# A nanobody against a VapC family toxin

The target was a type II toxin-antitoxin system VapC family toxin from Thermoproteota.

Target sequence: MFTVVEYPPSLKYVPEVIYPTKRDYALAIKWQVMLRKRGSPLPAVDLLIAAIAFNRGMELVTLDKHFEAVKQVEPQLRIVNRV

Starting nanobody, numbered sequentially along the chain: QVQLVESGGGLVQAGGSLRLSCAVSGRISSNYAVGWFRQAPGKEREFVATINWSGDYTLYADSVKGRFTISRDTAKNMVFLQMNSLKIEDTALYYCAVIRLGIYGGRVFLYPPDYWGQGTQVTVSS

Modelled complex:
């Protein structure tokens, strides 16, 4: 339950949780290989969340700045940062 | 610059079916989805279903899962809502809308729609 999650009041919460597909895992692995070469690897779970967002045409909503490294290898990833 | 025109509403008996259409004109980028919303008298507008730009991700409100199917025809720039097993509580003004989807902490959020159609009335009688 998201009793303390305060994200933009304009968002309507959908109760369904998205589960990763094989495509999401494959993309996350591809990105991690590229990021390691750039010296900026991310935790696997974070890359998987980003891959899900990218593959589904969703905006990745996060306060974690480390996701900006993913844009260097995937410029079309859309990130919304609430700061 | 984006216009949405709904059609296919009407009067139908409970248990029956209707197919709504949404003709989309103008350019929609790959970060947008098209969705259906509905508003019953005296109630707030509520989410019904959405389909992403590529057509490979769909999301439904719990109240319509298994009865409604959203689809798209890319060549005609149209989105459809097939409504089966209609119930009296499905009576509403149905809107097509351009929306963005977001993910936070592994959960999906809907942004407020960027563009709305004018709506098409669906009335389900007993």

All structures and outcomes here were computed rather than measured, so every statement about binding is a prediction.

1. The first variant was G102A/I103L, in the nanobody's CDR3. G102 had grazed target M58 and E59, while I103 had rested against target I52, A53 and L60 and made backbone hydrogen bonds with E59 and V61. The pair scored far above the starting design and became the baseline, the design to beat. L103 kept those bonds and traded target L60 for M58, A102 made only light contact, and binder F109 gained target Y7 and K12. Leucine may have fitted this hydrophobic patch better, but the two replacements were not separated.

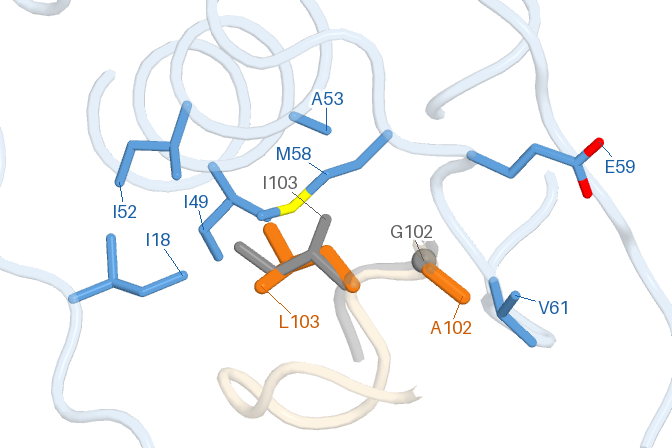
G102A/I103L near target I52, A53, M58, E59 and V61, with old side chains in gray, new ones in orange and target residues in blue. Dashes in these pictures mark polar contacts in a single prediction; a bond that most other predictions lack is treated as absent in the text.

2. L103V shortened the side chain that lay against target I52, A53 and M58. It was predicted to diminish binding greatly. Valine preserved the backbone bonds but lost target I52, and other CDR3 contacts with target Y7 and S10 disappeared. Being hydrophobic was apparently not enough here without the length to reach across the patch.

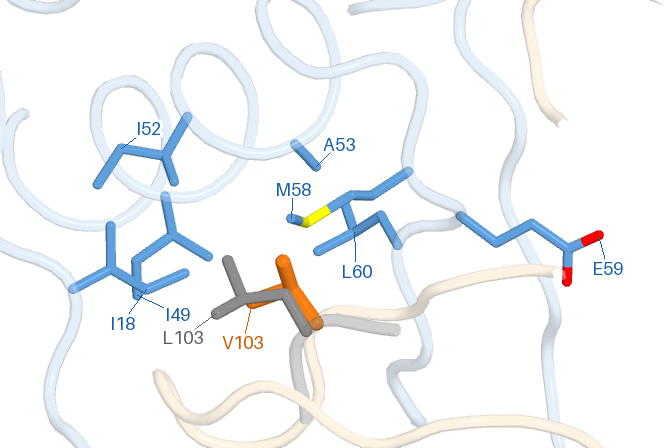
L103V among target I49, I52, A53 and M58.

3. G55T added a side chain in CDR2, where glycine had made no lasting contact with the target. This variant scored above the baseline and was carried forward. T55 settled against target R56, although the binder gave up contacts with target M58 and Y7 elsewhere. Threonine probably helped by offering a small surface for the long arginine side chain to lie on.

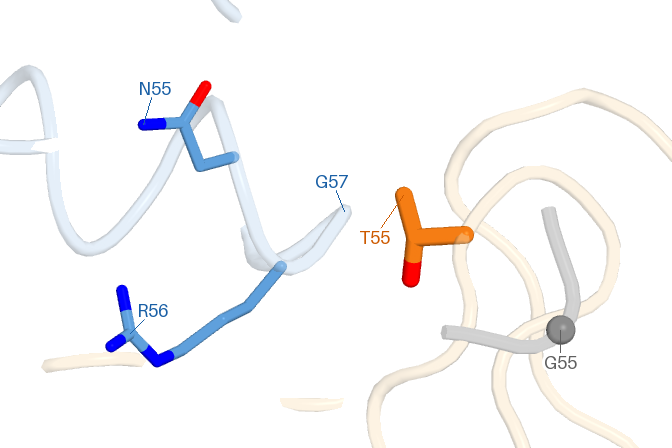
G55T near target N55, R56 and G57, with the old binder laid onto the new pose.

4. R100N/V108W changed two CDR3 residues. R100 had formed a salt bridge with target E59, and V108 had touched target I18 and M58 while bonding to the backbone of V14. The result fell far below the baseline. No reliable pose emerged, so the new contacts were unknown. Losing the charge pair or crowding the interface with tryptophan could each have been responsible.

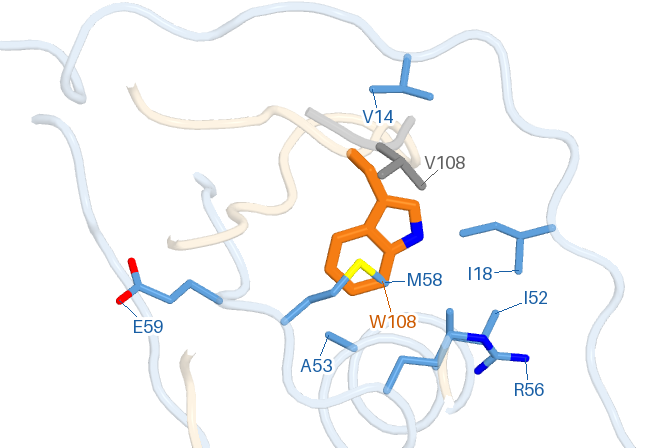
V108W near target V14, I18 and M58, with the variant laid onto the earlier design's pose.

5. Y57G removed the CDR2 ring that leaned on target R56. Predicted binding diminished sharply. Glycine only brushed that arginine, and binder T55 lost hold of it too. Binder L59 moved from target V14 and E16 to I18, and binder D62 came near the similarly negative target E16. The ring seemed to support the placement of its neighbours as well as making a contact itself.

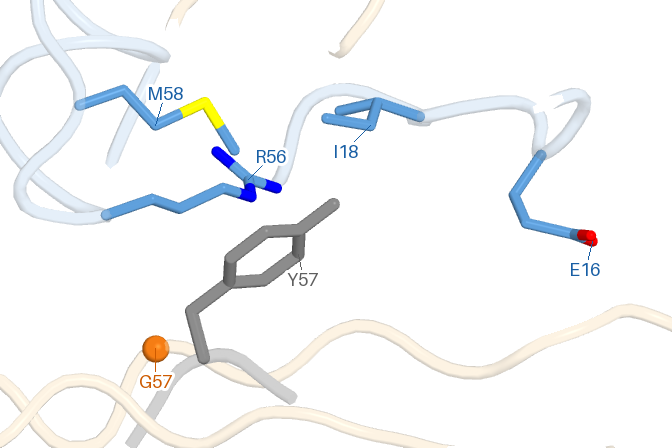
Y57G with target E16, I18, R56 and M58.

6. G105R put a long, charged side chain at a CDR3 position that had only skimmed target V61. The variant scored level with the baseline and was not kept. Arginine reached target F2, but that contact may have been worth too little to offset the cost of restraining a flexible side chain.

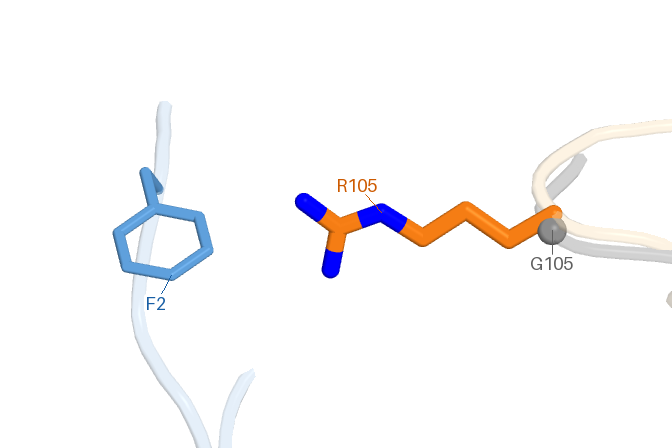
G105R beside target F2.

7. Y57F/F109E altered the binder tyrosine next to target R56 and the CDR3 phenylalanine that covered target L11, K12 and Y13. Together they scored far below the baseline. The pose shifted: F57 touched target I18, R56 and M58, E109 retained only L11, and binder V108 lost its backbone bond to target V14. Exchanging a broad nonpolar ring for a carboxylate was the likelier cause, though neither replacement was tested alone.

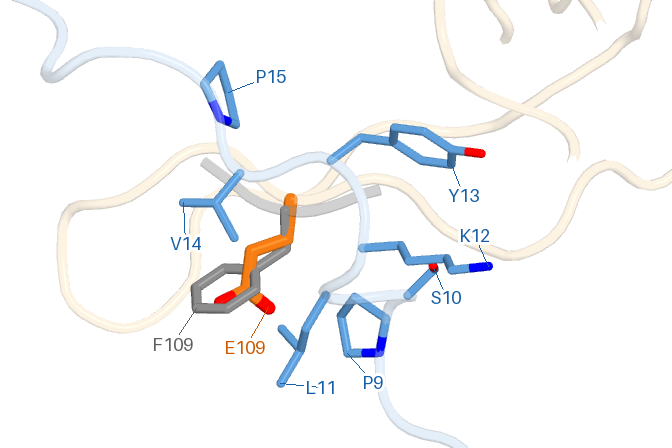
F109E along the target stretch from P9 to P15.

8. In Y57G/L103I, the binder lost its ring beside target R56, and the leucine now contacting target I49, I52, A53 and M58 became its isomer. The combination was predicted to diminish binding severely. G57 hardly met target R56, and I103 missed I49 while keeping its backbone bonds. Since Y57G had caused a large drop by itself, this said little about isoleucine.

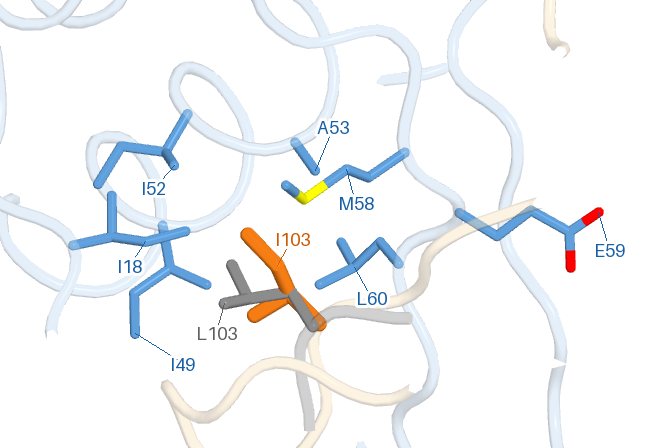
L103I among target I49, I52, A53 and M58.

9. G105A added a methyl group to the binder glycine in glancing contact with target V61. Predicted binding was essentially unchanged, and the baseline stood. Alanine made the same faint contact. With both a small and a large side chain tolerated, this position appeared to contribute little.

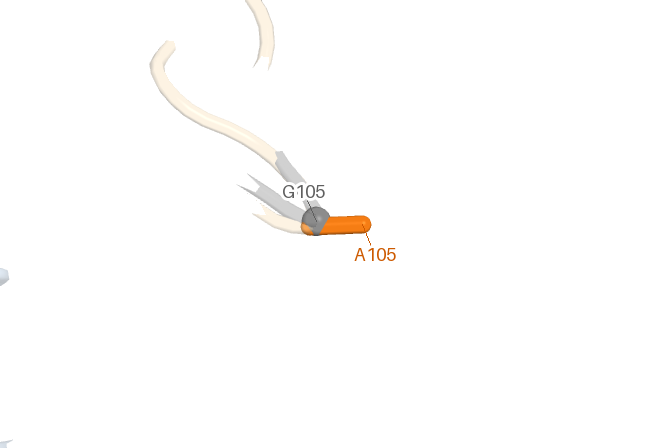
G105A, with no target residue close enough to be drawn.

10. L101I/L110Y replaced two CDR3 leucines. L101 had touched target M58 and bonded to the backbone of E59, and L110 had touched target V14 and bonded to the backbone of K12. The variant scored about even with the baseline and was set aside. All those interactions survived, Y110 added packing against target K12, and nearby contacts rearranged a little. Both positions may have worked largely through their backbones, leaving some latitude among bulky side chains.

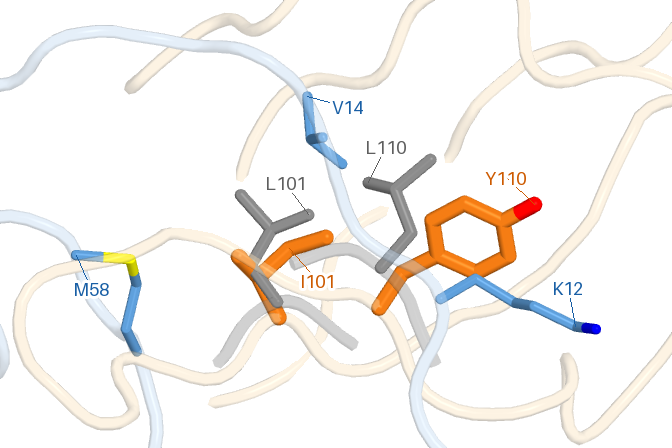
L101I/L110Y with target K12, V14 and M58.

11. Y104F took the hydroxyl from a CDR3 tyrosine that lay against target V61 and R82 and hydrogen-bonded to the latter. It was predicted neither to boost nor to diminish binding, so tyrosine stayed. Phenylalanine kept target V61, lost R82 and picked up P8. Either the hydrogen bond was worth little or the new nonpolar contact made up for it.

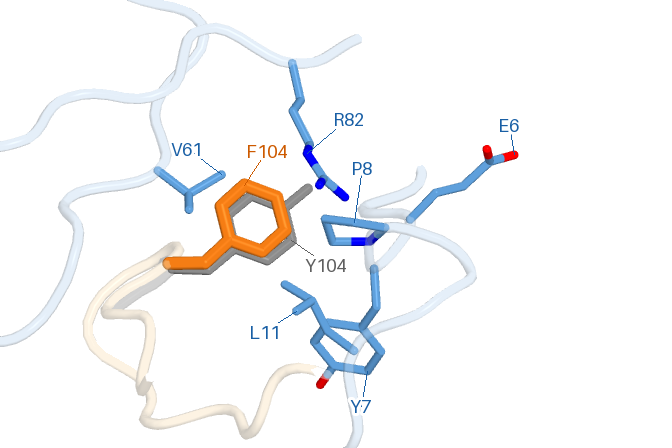
Y104F near target P8, V61 and R82.

12. V108F enlarged the binder valine that sat against target I18 and M58 and shared a backbone bond with V14. It scored far below the baseline. The nanobody adopted a different pose, with F108 against target P15 and V61 and its backbone bonded to V61 instead. The original site probably had too little room for an aromatic ring.

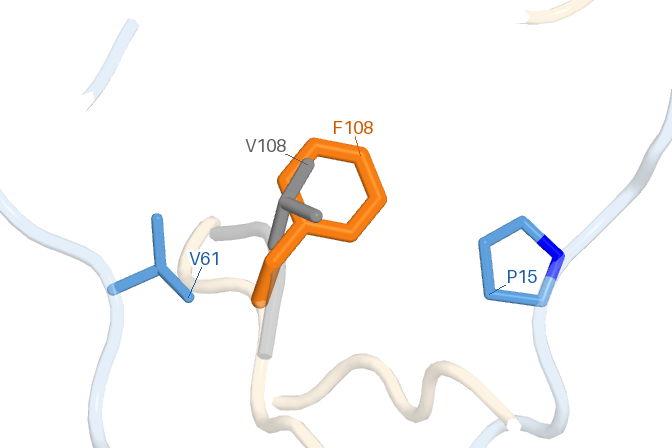
V108F near target P15 and V61, with the old binder laid onto the new pose.

13. L101S/V108I changed two binder residues that both touched target M58, with backbone bonds to target E59 and V14 respectively. Predicted binding diminished steeply. The pose again differed, with S101 hydrogen-bonded to target Y13 and I108 moved to V61. A small polar serine may have left the methionine poorly covered, although this variant alone could not apportion the loss.

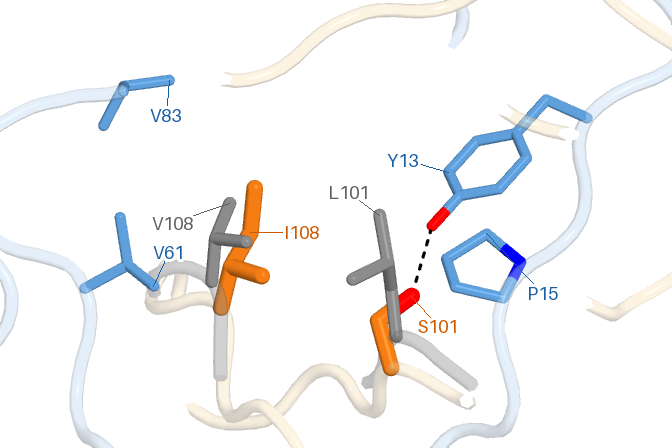
L101S/V108I near target Y13, P15 and V61, with the old binder laid onto the new pose.

14. F109R/P112E introduced two charges into CDR3. F109 had spanned target L11, K12 and Y13, and P112 had lightly met target P9 and S10. The pair scored far below the baseline. R109 held only target Y13, and E112 just grazed S10. Reduced aromatic packing was a plausible reason, as was a loop made looser by the loss of proline.

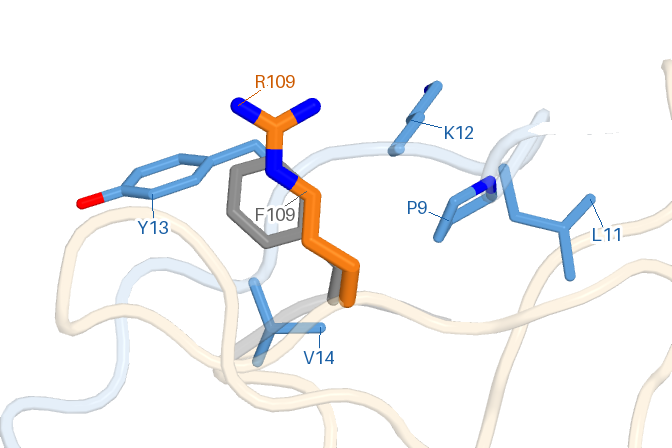
F109R beside target L11, K12 and Y13.

15. Y57R/L110R placed arginines where the binder had contacted target R56 through Y57, and target K12 and V14 through L110. Binding was predicted to diminish greatly. R57 still lay against target R56, bringing two positive charges together. R110 kept its backbone bond and packed against target V14 and the positive K12. Repulsion likely contributed, most evidently at position 57, but the two effects were not isolated.

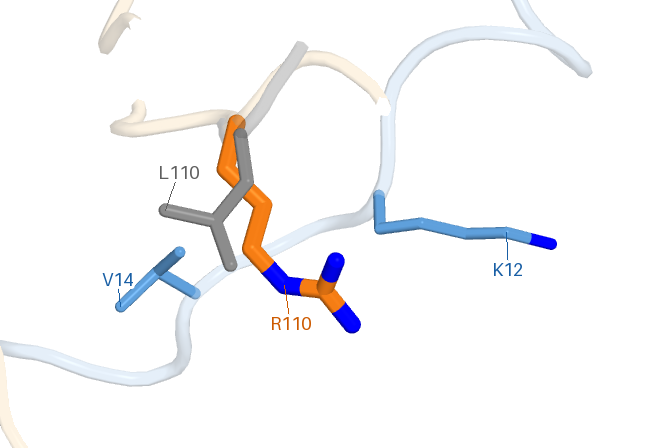
L110R with target K12 and V14.

16. V108I, now by itself, added one carbon to the binder valine next to target I18 and M58. It scored on a par with the baseline and was not adopted. Isoleucine preserved those contacts and the backbone bond to target V14, and added packing against V14 and E16. The site evidently accepted modest growth, which pointed to L101S, alone or in combination, as the problem in variant 13.

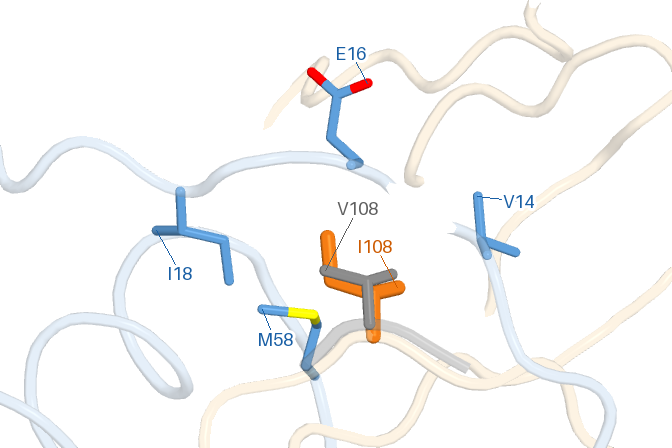
V108I among target V14, E16, I18 and M58.

17. Y57H/Y104R replaced two binder tyrosines, the first beside target R56 and the second against target V61 and R82. This variant scored below the baseline. H57 maintained contact with target R56, while R104 kept V61 but lost R82. Y104F had lost R82 at no net cost, so the smaller ring at 57 or the exchange of a ring for a positive charge at 104 seemed a better explanation.

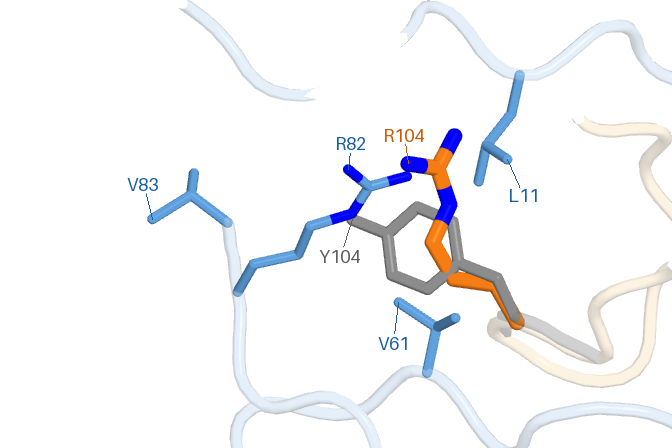
Y104R near target L11, V61 and R82.

18. R100A removed the binder's salt bridge to target E59, with no accompanying replacement. It scored far below the baseline. As in variant 4, the nanobody could not be placed with confidence. There were no new contacts to interpret, but the result suggested that this charge pair helped to anchor CDR3.

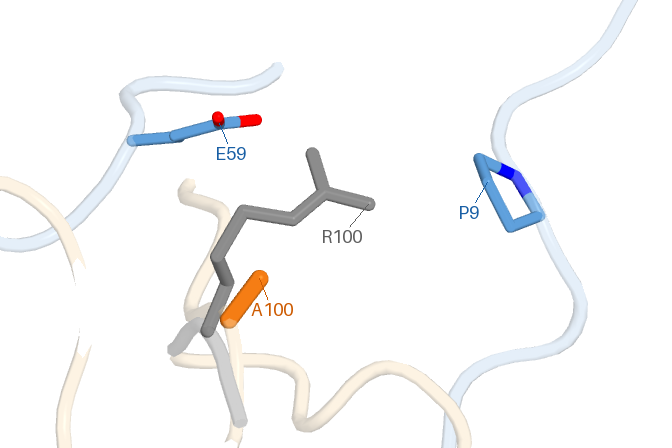
R100A near target P9 and E59, with the variant laid onto the earlier design's pose.

19. F109W/P112L enlarged the binder ring on target L11, K12 and Y13 and replaced the proline that skimmed target P9 and S10. The pair was predicted to diminish binding by a wide margin. Yet W109 kept all three partners, and L112 gained packing and a backbone bond with target S10. The contacts did not explain the loss, though strain from the larger ring or the removal of proline's rigidity might have played a part.

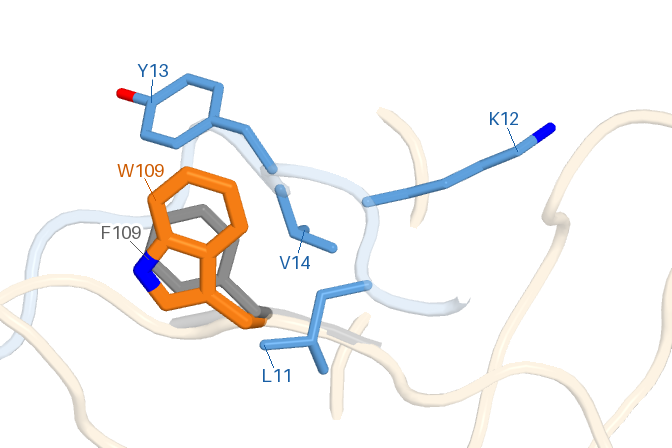
F109W beside target L11, K12, Y13 and V14.

The best design overall was variant 3, carrying G55T/G102A/I103L. It scored far above the starting nanobody, and its interface was predicted with confidence.

Final sequence: QVQLVESGGGLVQAGGSLRLSCAVSGRISSNYAVGWFRQAPGKEREFVATINWSTDYTLYADSVKGRFTISRDTAKNMVFLQMNSLKIEDTALYYCAVIRLALYGGRVFLYPPDYWGQGTQVTVSS

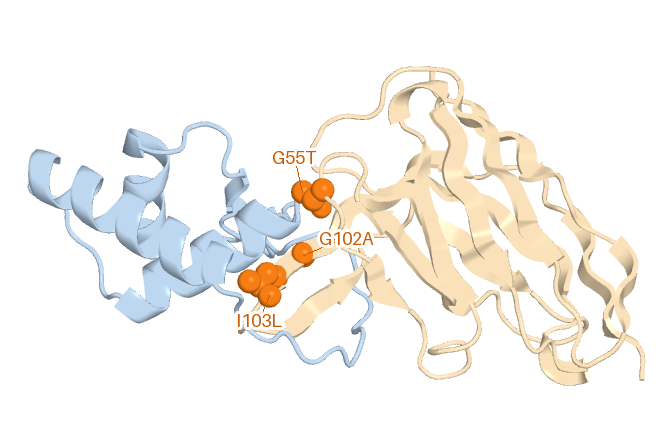
The whole final complex, with the target in pale blue, the binder in pale orange and the side chains of G55T/G102A/I103L as orange spheres.

The predictions favored a CDR3 that made backbone hydrogen bonds to two stretches of the target, at E59 and V61 and at K12 and V14, with well-sized nonpolar side chains around them. On the binder, that meant leucine at 103, accompanied by alanine at 102, leucine or isoleucine at 101, and valine or isoleucine at 108. They also favored arginine at 100 opposite target E59, and T55 and Y57 in CDR2 against target R56. Binder F109 and P112 were best left in place, although they were only ever changed in double replacements. Binder positions 104, 105 and 110 allowed some variation without gain.

The changes to avoid, by these predictions, were shortening binder residue 103, putting an aromatic ring at 108, stripping the ring from 57 and removing the arginine at 100. Paired replacements also argued, less directly, against serine at 101 and charges at 57 or 109. Extra contacts alone did not reliably boost predicted binding, which seemed to depend more on side chains that fitted the hydrophobic surface around target M58 while leaving the backbone pairing intact.